# Tuning a minibinder against a Pseudomonas HEAT repeat protein

The target is a HEAT repeat domain-containing protein from Pseudomonas, possibly just one domain of it.

Target sequence: MNMRYHDPDLSRDEAIRDLATGDTDKATTALISIGLNETDGIWAQDTCLKYMDDDNPMIASAAIVAIGHIARRFGALDMEKVSPALQQAERKAPSLRGVIGSALDDIEMFT

Starting binder sequence: SKKYSDEELEKMANEIEEKLEKVLKKKGPEAVLENFDKVILAYLKKKGIPKKDYKEVIEVLMKFLSKFFLFVVKLINN

Modelled complex:
């Protein structure tokens, strides 16, 4: 596996466009970029919460991973929104349990 | 700030990725996500990175590791 230095660093407008396409690769890349780079933590969190409910498990997984990145970067989340969203994501798609556990570990460690 | 060069941070990210690849092979992709934070934090502690720098350093390391994350996400969902 070879990691590349120039990983996703989309502007907010680029991320919104890529999310709107419905393309799995573009949407997952956009969500990871939002989690790693977006400077507005409230917008980043709310956007990830929206896509956490996506029927595509790849997109939902990327949104959940991005929540973990936001927790690391900002040291805080709106847990009144995040906790129920994670619970609902697991109820809707039990296959997400592992990635949700990782996000909960991030939240515990960094907030 | 130039406390840490891009070259140093890239080397650190590569070493962290090697540790995470061992977790991937032994325990699978879900275990990578479950243990990711622990592996990074243990690595930074061992390297002597001051805790006050963790947020800044981790933000840069994550840029180097983001394709590995996307790969692991794809493994979990495929």
């Amino acid at each position: 596996m070879n990691m590349r230095y120039h990983d996703p660093d989309l502007s907010r407008d680029e991320a919104i466009r890529d999310l709107a396409t419905g393309d799995t690769d573009k949407a997952t890349t956009a969500l990871i970029s939002i989690g790693l780079n977006e400077t507005d933590g409230i917008w980043a969190q709310d956007t990830c919460l929206k896509y956490m409910d996506d029927d595509n498990p790849m997109i939902a997984s990327a949104a959940i991973v991005a929540i973990g990145h936001i927790a690391r970067r900002f040291g805080a989340l709106d847990m009144e929104k995040v906790s129920p969203a994670l619970q609902q994501a697991e109820r809707k798609a039990p296959s997400l349990r592992g990635v949700i556990g990782s996000a909960l570990d991030d939240i515990e460690m960094f907030t | 700030s130039k406390k840490y060069s891009d070259e140093e941070l890239e080397k650190m990210a590569n070493e962290i990725e090697e540790k995470l690849e061992k977790v991937l092979k032994k325990k699978g992709p879900e275990a990578v996500l479950e243990n990711f934070d622990k592996v990074i934090l243990a690595y930074l502690k061992k390297k002597g990175i001051p805790k006050k720098d963790y947020k800044e350093v981790i933000e840069v390391l994550m840029k180097f590791l983001s394709k590995f994350f996307l790969f692991v996400v794809k493994l979990i969902n495929n």

Nothing here is measured in a lab: every structure and every outcome is a computed prediction.

## 1. K63Q

Problem: Would you expect the binder mutation K63Q to destabilise the complex?

Solution: Yes, the complex is predicted to be less stable. Glutamine keeps this helix 3 position polar but removes its positive charge. Neither version has a reliable placement on the target, so contacts cannot explain the loss. The parent sequence, meaning the best design so far, remains the starting one.

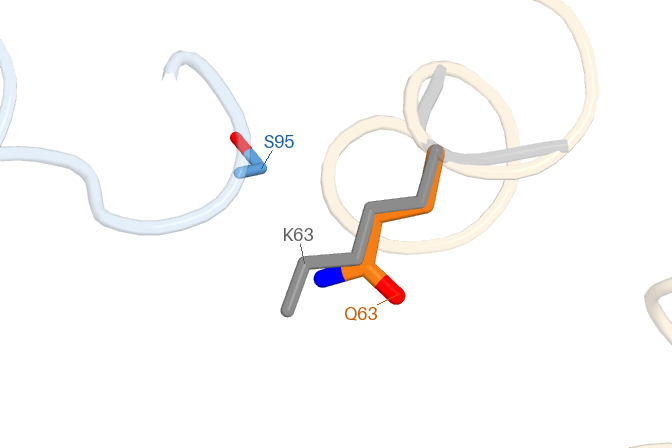
K63Q near target S95, with the old binder laid onto the new pose, the old side chain gray, the new one orange and target residues blue. In every panel, a dashed line is a polar contact in that particular model; the discussion ignores those that don't recur across predictions.

## 2. L33E

Problem: Is it true, as a colleague might think, that L33E binds more poorly than the parent sequence?

Solution: No, predicted binding is comparable. Trading a greasy leucine in helix 2 for a charged glutamate is a big chemical change, but the binder's position is uncertain either way. Leucine stays.

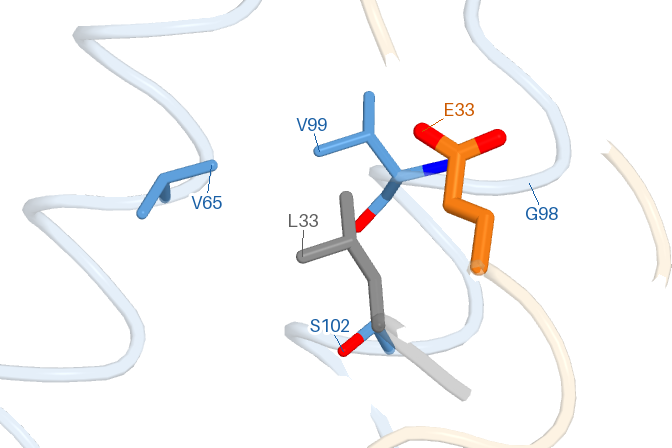
L33E with target residues V65, G98, V99 and S102.

## 3. K63I

Problem: What does K63I do to the strength of the complex?

Solution: It weakens the modelled complex. A polar and a hydrophobic replacement have now both fallen short, which suggests that lysine's charge or reach matters, although there are no dependable contacts to confirm it. The binder keeps K63.

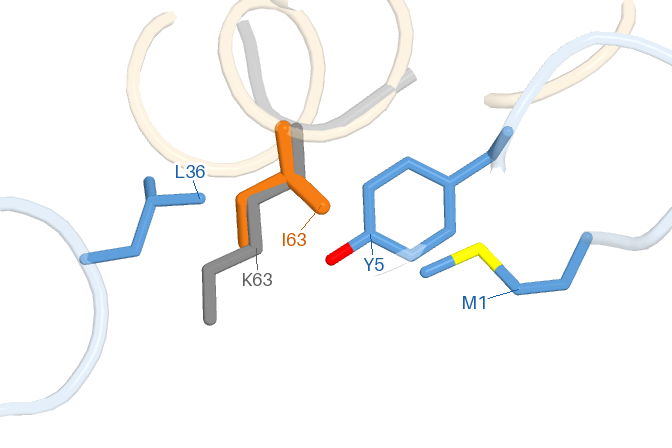
K63I with target M1, Y5 and L36, the old binder overlaid on the new pose.

## 4. E34D

Problem: Hypothetically, would E34D make this binder worse or better at binding the target?

Solution: Neither, according to the prediction. Aspartate preserves the negative charge in helix 2 on a side chain one carbon shorter. The binding geometry remains unresolved, and the mutation is not kept.

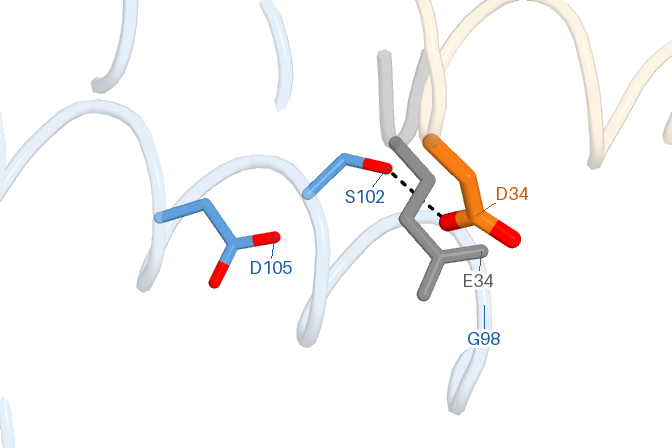
E34D with target G98, S102 and D105.

## 5. E30K

Problem: Does the binder bind the target better with E30K?

Solution: No, it is predicted to bind worse. Reversing this charge near the start of helix 2 might unsettle the helix, since acidic residues generally suit that end. With neither version docked convincingly, that is only a guess. E30 stays.

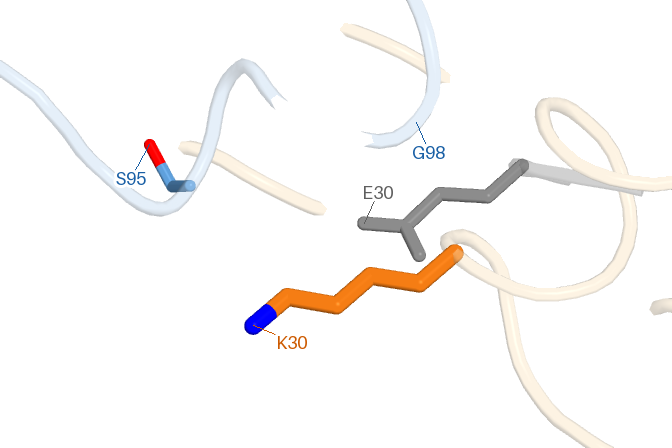
E30K with target S95 and G98.

## 6. F71M

Problem: Would you expect F71M to destabilise the binder–target complex?

Solution: Yes, the computed complex is less stable. A rigid aromatic ring in helix 3 gives way to a flexible chain. The structures are too uncertain to say what the ring contributes, and the parent sequence retains it.

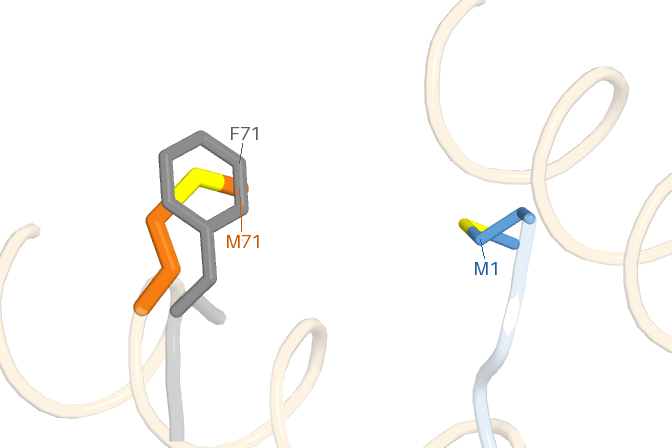
F71M with target M1.

## 7. E21D

Problem: Suppose a colleague thinks E21D binds more poorly than the parent sequence. Is that so?

Solution: No, the two are expected to bind comparably. Shortening this acidic side chain in helix 1 leaves the binder without a settled place on the target, and the variant is set aside.

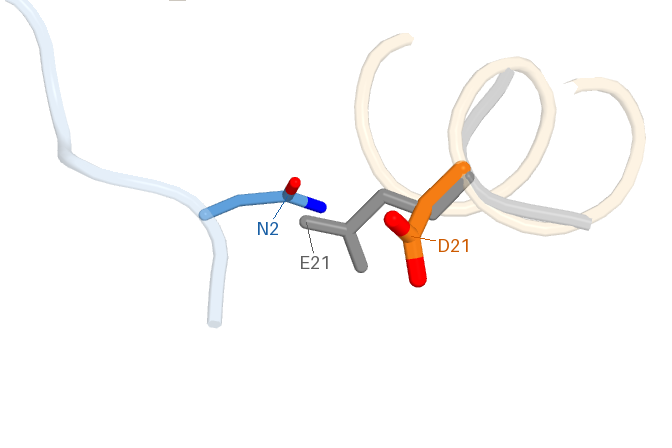
E21D with target N2, the old binder overlaid on the new pose.

## 8. L70K

Problem: How does L70K affect the strength of the complex?

Solution: It is predicted to weaken it. Lysine puts a charge where helix 3 has a hydrophobic leucine, which would be costly if the position needs to be buried. Neither structure is reliable enough to show that, and the lysine is dropped.

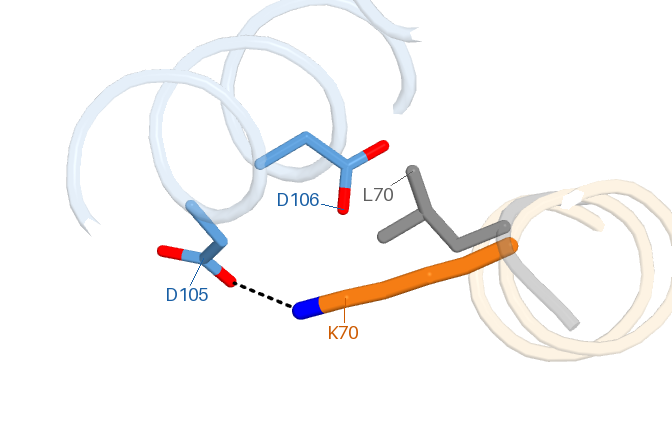
L70K with target D105 and D106, the old binder overlaid on the new pose.

## 9. E21A

Problem: Would E21A, hypothetically, make binding worse or better?

Solution: Neither, as modelled binding is about the same. The binder's placement is still unclear. Both aspartate and alanine are tolerated at position 21, so its glutamate seems to contribute little at this stage. The parent sequence is unchanged.

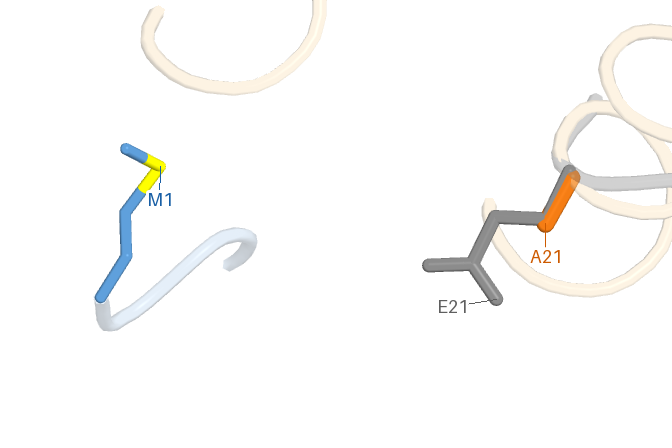
E21A with target M1.

## 10. F69N

Problem: Does the binder hold the target better with F69N?

Solution: No, predicted binding is worse. Asparagine removes a large hydrophobic surface from helix 3 and is also a poor helix former. Either could matter, and there are no trustworthy contacts to decide between them. F69 stays.

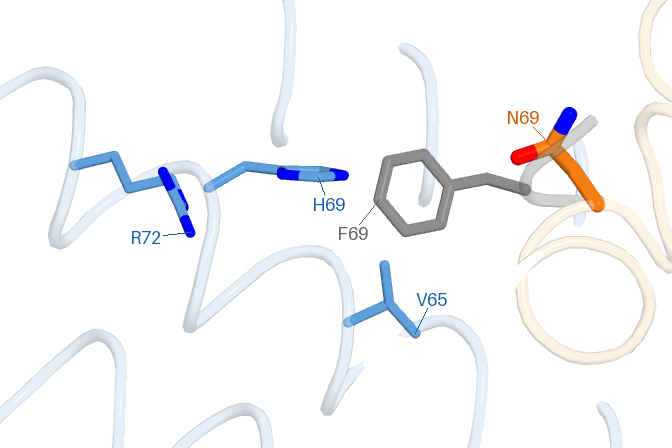
F69N with target V65, H69 and R72.

## 11. L70M

Problem: Would you expect L70M to destabilise the complex?

Solution: No, the complex is predicted to be far more stable. With leucine, the binder has no well-defined position on the target. With methionine it does, and binder M70 in helix 3 rests against target I32.

Both side chains are hydrophobic, but methionine is longer, unbranched and more flexible, so it may fit a nonpolar surface that leucine meets awkwardly. Such a surface would also account for the poor showing of lysine here. L70M joins the parent sequence.

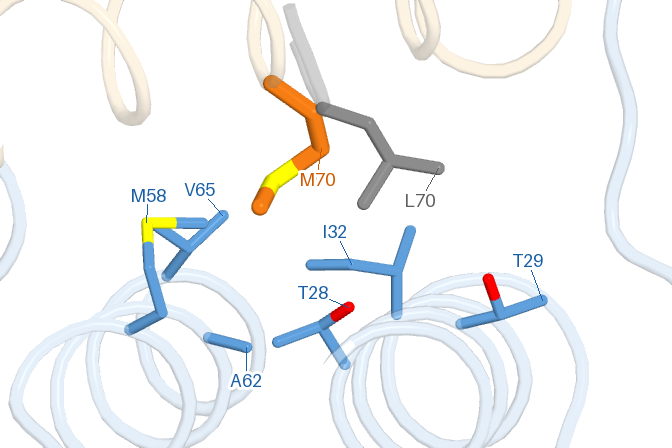
L70M with target T28, T29, I32, M58, A62 and V65.

## 12. D37W

Problem: A colleague might suppose that adding D37W to the L70M parent sequence gives poorer binding. Is that true?

Solution: Yes, predicted binding is far poorer. In the parent sequence, binder D37 in helix 2 forms a salt bridge with target R72 and touches target M109, although it also sits near the like charge of target D106. With tryptophan, the binder loses its defined placement. Losing the salt bridge is a plausible cause, and the added bulk may contribute. The variant is set aside.

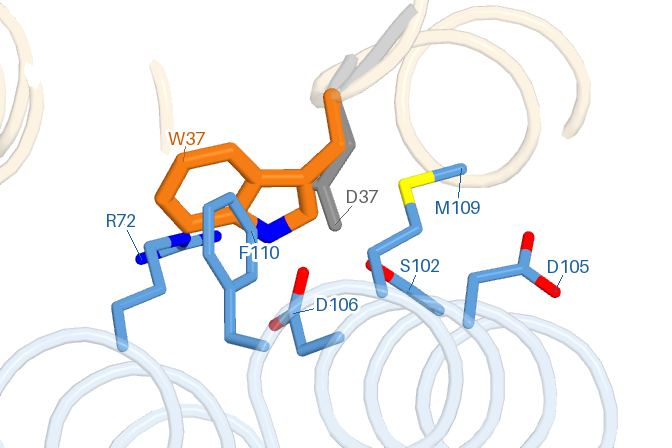
D37W laid onto the parent sequence's pose, with target R72, D106, M109 and F110.

## 13. D37S

Problem: What does D37S do to the strength of the complex?

Solution: It greatly weakens the predicted complex. Serine also gives up the salt bridge to target R72, and again the binder's position becomes uncertain. Since a small residue and a large one both fare badly, bulk alone is an unlikely explanation. This parent sequence appears to depend on the aspartate's charge, and serine is not kept.

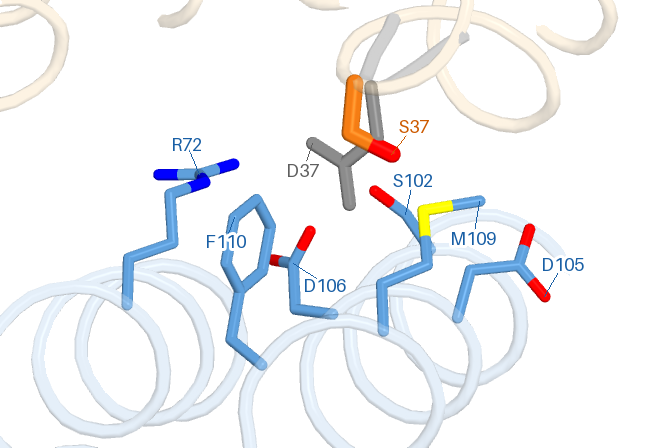
D37S laid onto the parent sequence's pose, with target R72, D106, M109 and F110.

## 14. F36K

Problem: Hypothetically, would F36K make the binder worse or better at binding?

Solution: Better, in the prediction. Binder F36 in helix 2 makes no consistent contact with the target, whereas lysine forms a salt bridge with target D106 and a hydrogen bond to target S102.

There are costs: the lysine lies near positively charged target R72, and binder F69 loses its contact with target V65. The new polar pairings seem to outweigh both. The parent sequence now carries F36K and L70M.

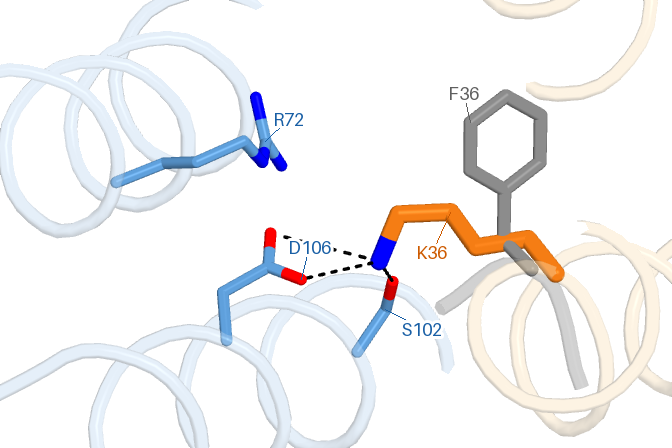
F36K with target R72, S102 and D106.

## 15. K67E

Problem: Does the binder bind the target better with K67E?

Solution: No, computed binding is about the same. Binder K67 in helix 3 lies against target H6. Glutamate keeps that contact and also touches target R4, but forms no salt bridge with it despite the opposite charge. The sign of the charge here seems to matter little, and K67 stays.

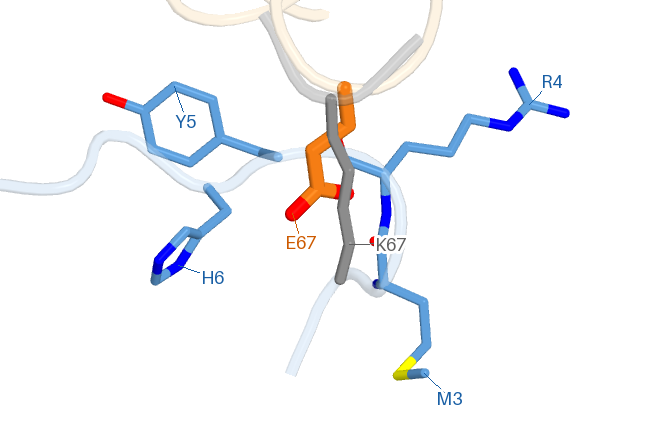
K67E with target M3, R4, Y5 and H6.

## 16. D37W

Problem: Would you expect D37W to destabilise the complex when the parent sequence carries F36K and L70M?

Solution: No, the modelled complex is far more stable. In this parent sequence, binder D37 still touches target M109 and sits near the negative charge of target D106, but shows no salt bridge to target R72. Tryptophan removes the pairing of like charges, spreads its rings against target R72, D106, M109 and F110, and hydrogen bonds to D106.

The interface also adjusts elsewhere. Binder L33 meets target S102, binder V60 meets target Y5, and binder K63 gains a backbone-to-backbone hydrogen bond with target D7. Meanwhile, binder I58 leaves target R72 and F110, and binder M62 leaves target H69.

The same mutation is strongly unfavourable in variant 12, and the only sequence difference is F36K. A reasonable inference is that binder K36 now anchors helix 2 with its own salt bridge, freeing position 37 to trade charge for packing. D37W is carried forward.

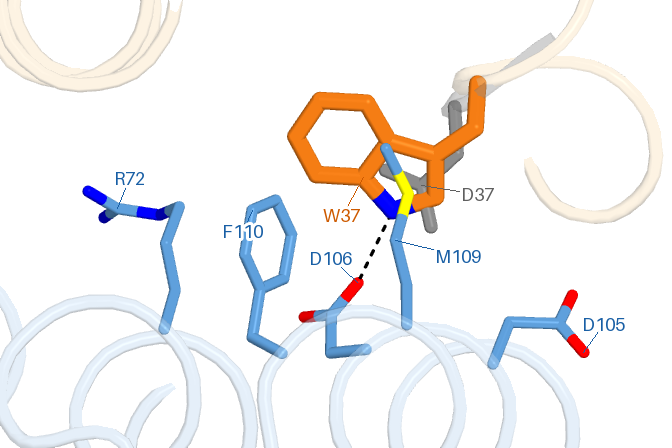
D37W with target R72, D105, D106, M109 and F110.

## 17. F64N

Problem: Would you agree with a colleague who expects F64N to bind more poorly than the parent sequence?

Solution: No, predicted binding is comparable. Binder F64 in helix 3 lies along target loop residues R4, Y5 and H6, while asparagine only grazes Y5. Binder V60 and K63 also lose contact with target Y5, and the backbone hydrogen bond from K63 to target D7 disappears.

In return, binder M62 regains target H69 and binder K63 reaches target L36. These gains may offset the losses, or the loop contacts may simply be worth little. The parent sequence keeps F64.

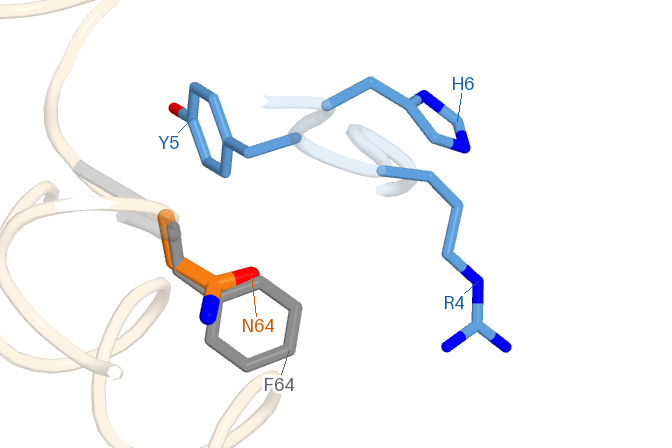
F64N with target R4, Y5 and H6.

## 18. W37F

Problem: What effect does W37F have on the strength of the complex?

Solution: It weakens the computed complex. Phenylalanine touches target D105, D106 and M109, but misses tryptophan's contacts with target R72 and F110. It also has no ring NH to donate a hydrogen bond to D106.

The binder shifts as well. Its L41 loses target M109, its V60 loses target Y5, and its K63 loses the backbone bond to target D7. New hydrogen bonds link binder K36 to the backbone of target S102, the backbone of binder E59 to target R72, and binder S66 to target D7, but apparently do not compensate. The site seems to favour tryptophan's size, its hydrogen bond or both, so W37 stays.

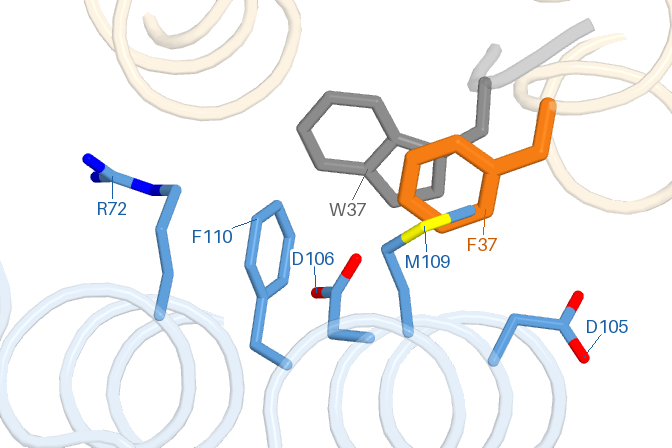
W37F with target R72, D105, D106, M109 and F110.

## The best design and what the target wants

The best design is variant 16, which combines F36K, D37W and L70M. It is predicted to bind far better than the starting sequence, through a confidently modelled interface.

Final binder sequence: SKKYSDEELEKMANEIEEKLEKVLKKKGPEAVLENKWKVILAYLKKKGIPKKDYKEVIEVLMKFLSKFFMFVVKLINN

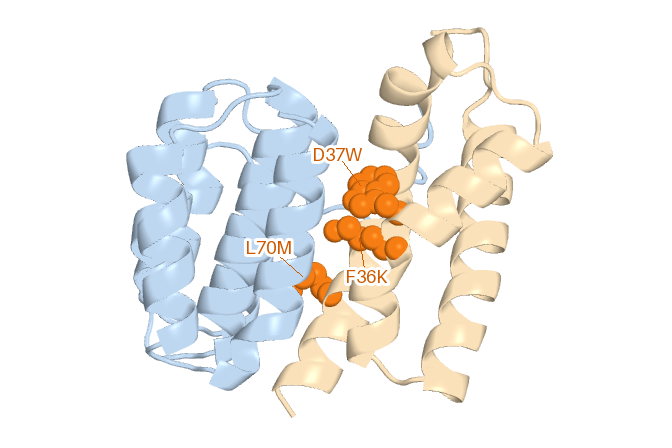
The whole final complex, with the target pale blue, the binder pale orange and the side chains that differ from the start as orange spheres.

On binder helix 3, the predictions favour a flexible hydrophobic side chain at position 70, where methionine nestles against target I32, A62 and V65. Binder V73, K74 and N77 extend this patch around target M58, though no variant tests them.

On helix 2, they favour lysine at 36, pairing with target D106 and S102, together with tryptophan at 37, covering target R72, M109 and F110 and hydrogen bonding to D106.

The target's N-terminal loop seems more forgiving, since binder positions 64 and 67 each accept a very different side chain. Binder E7 and E10 form salt bridges with target R4 there, also untested. Lysine looks worth keeping at binder position 63: it finally contacts target Y5, D7 and N37, and both replacements fare worse in the starting sequence.

The predictions argue against lysine at binder position 70, phenylalanine in place of W37, and giving up D37 before K36 is present. They also disfavour E30K, F69N and F71M, though only the starting sequence is tested with these and contacts do not explain why.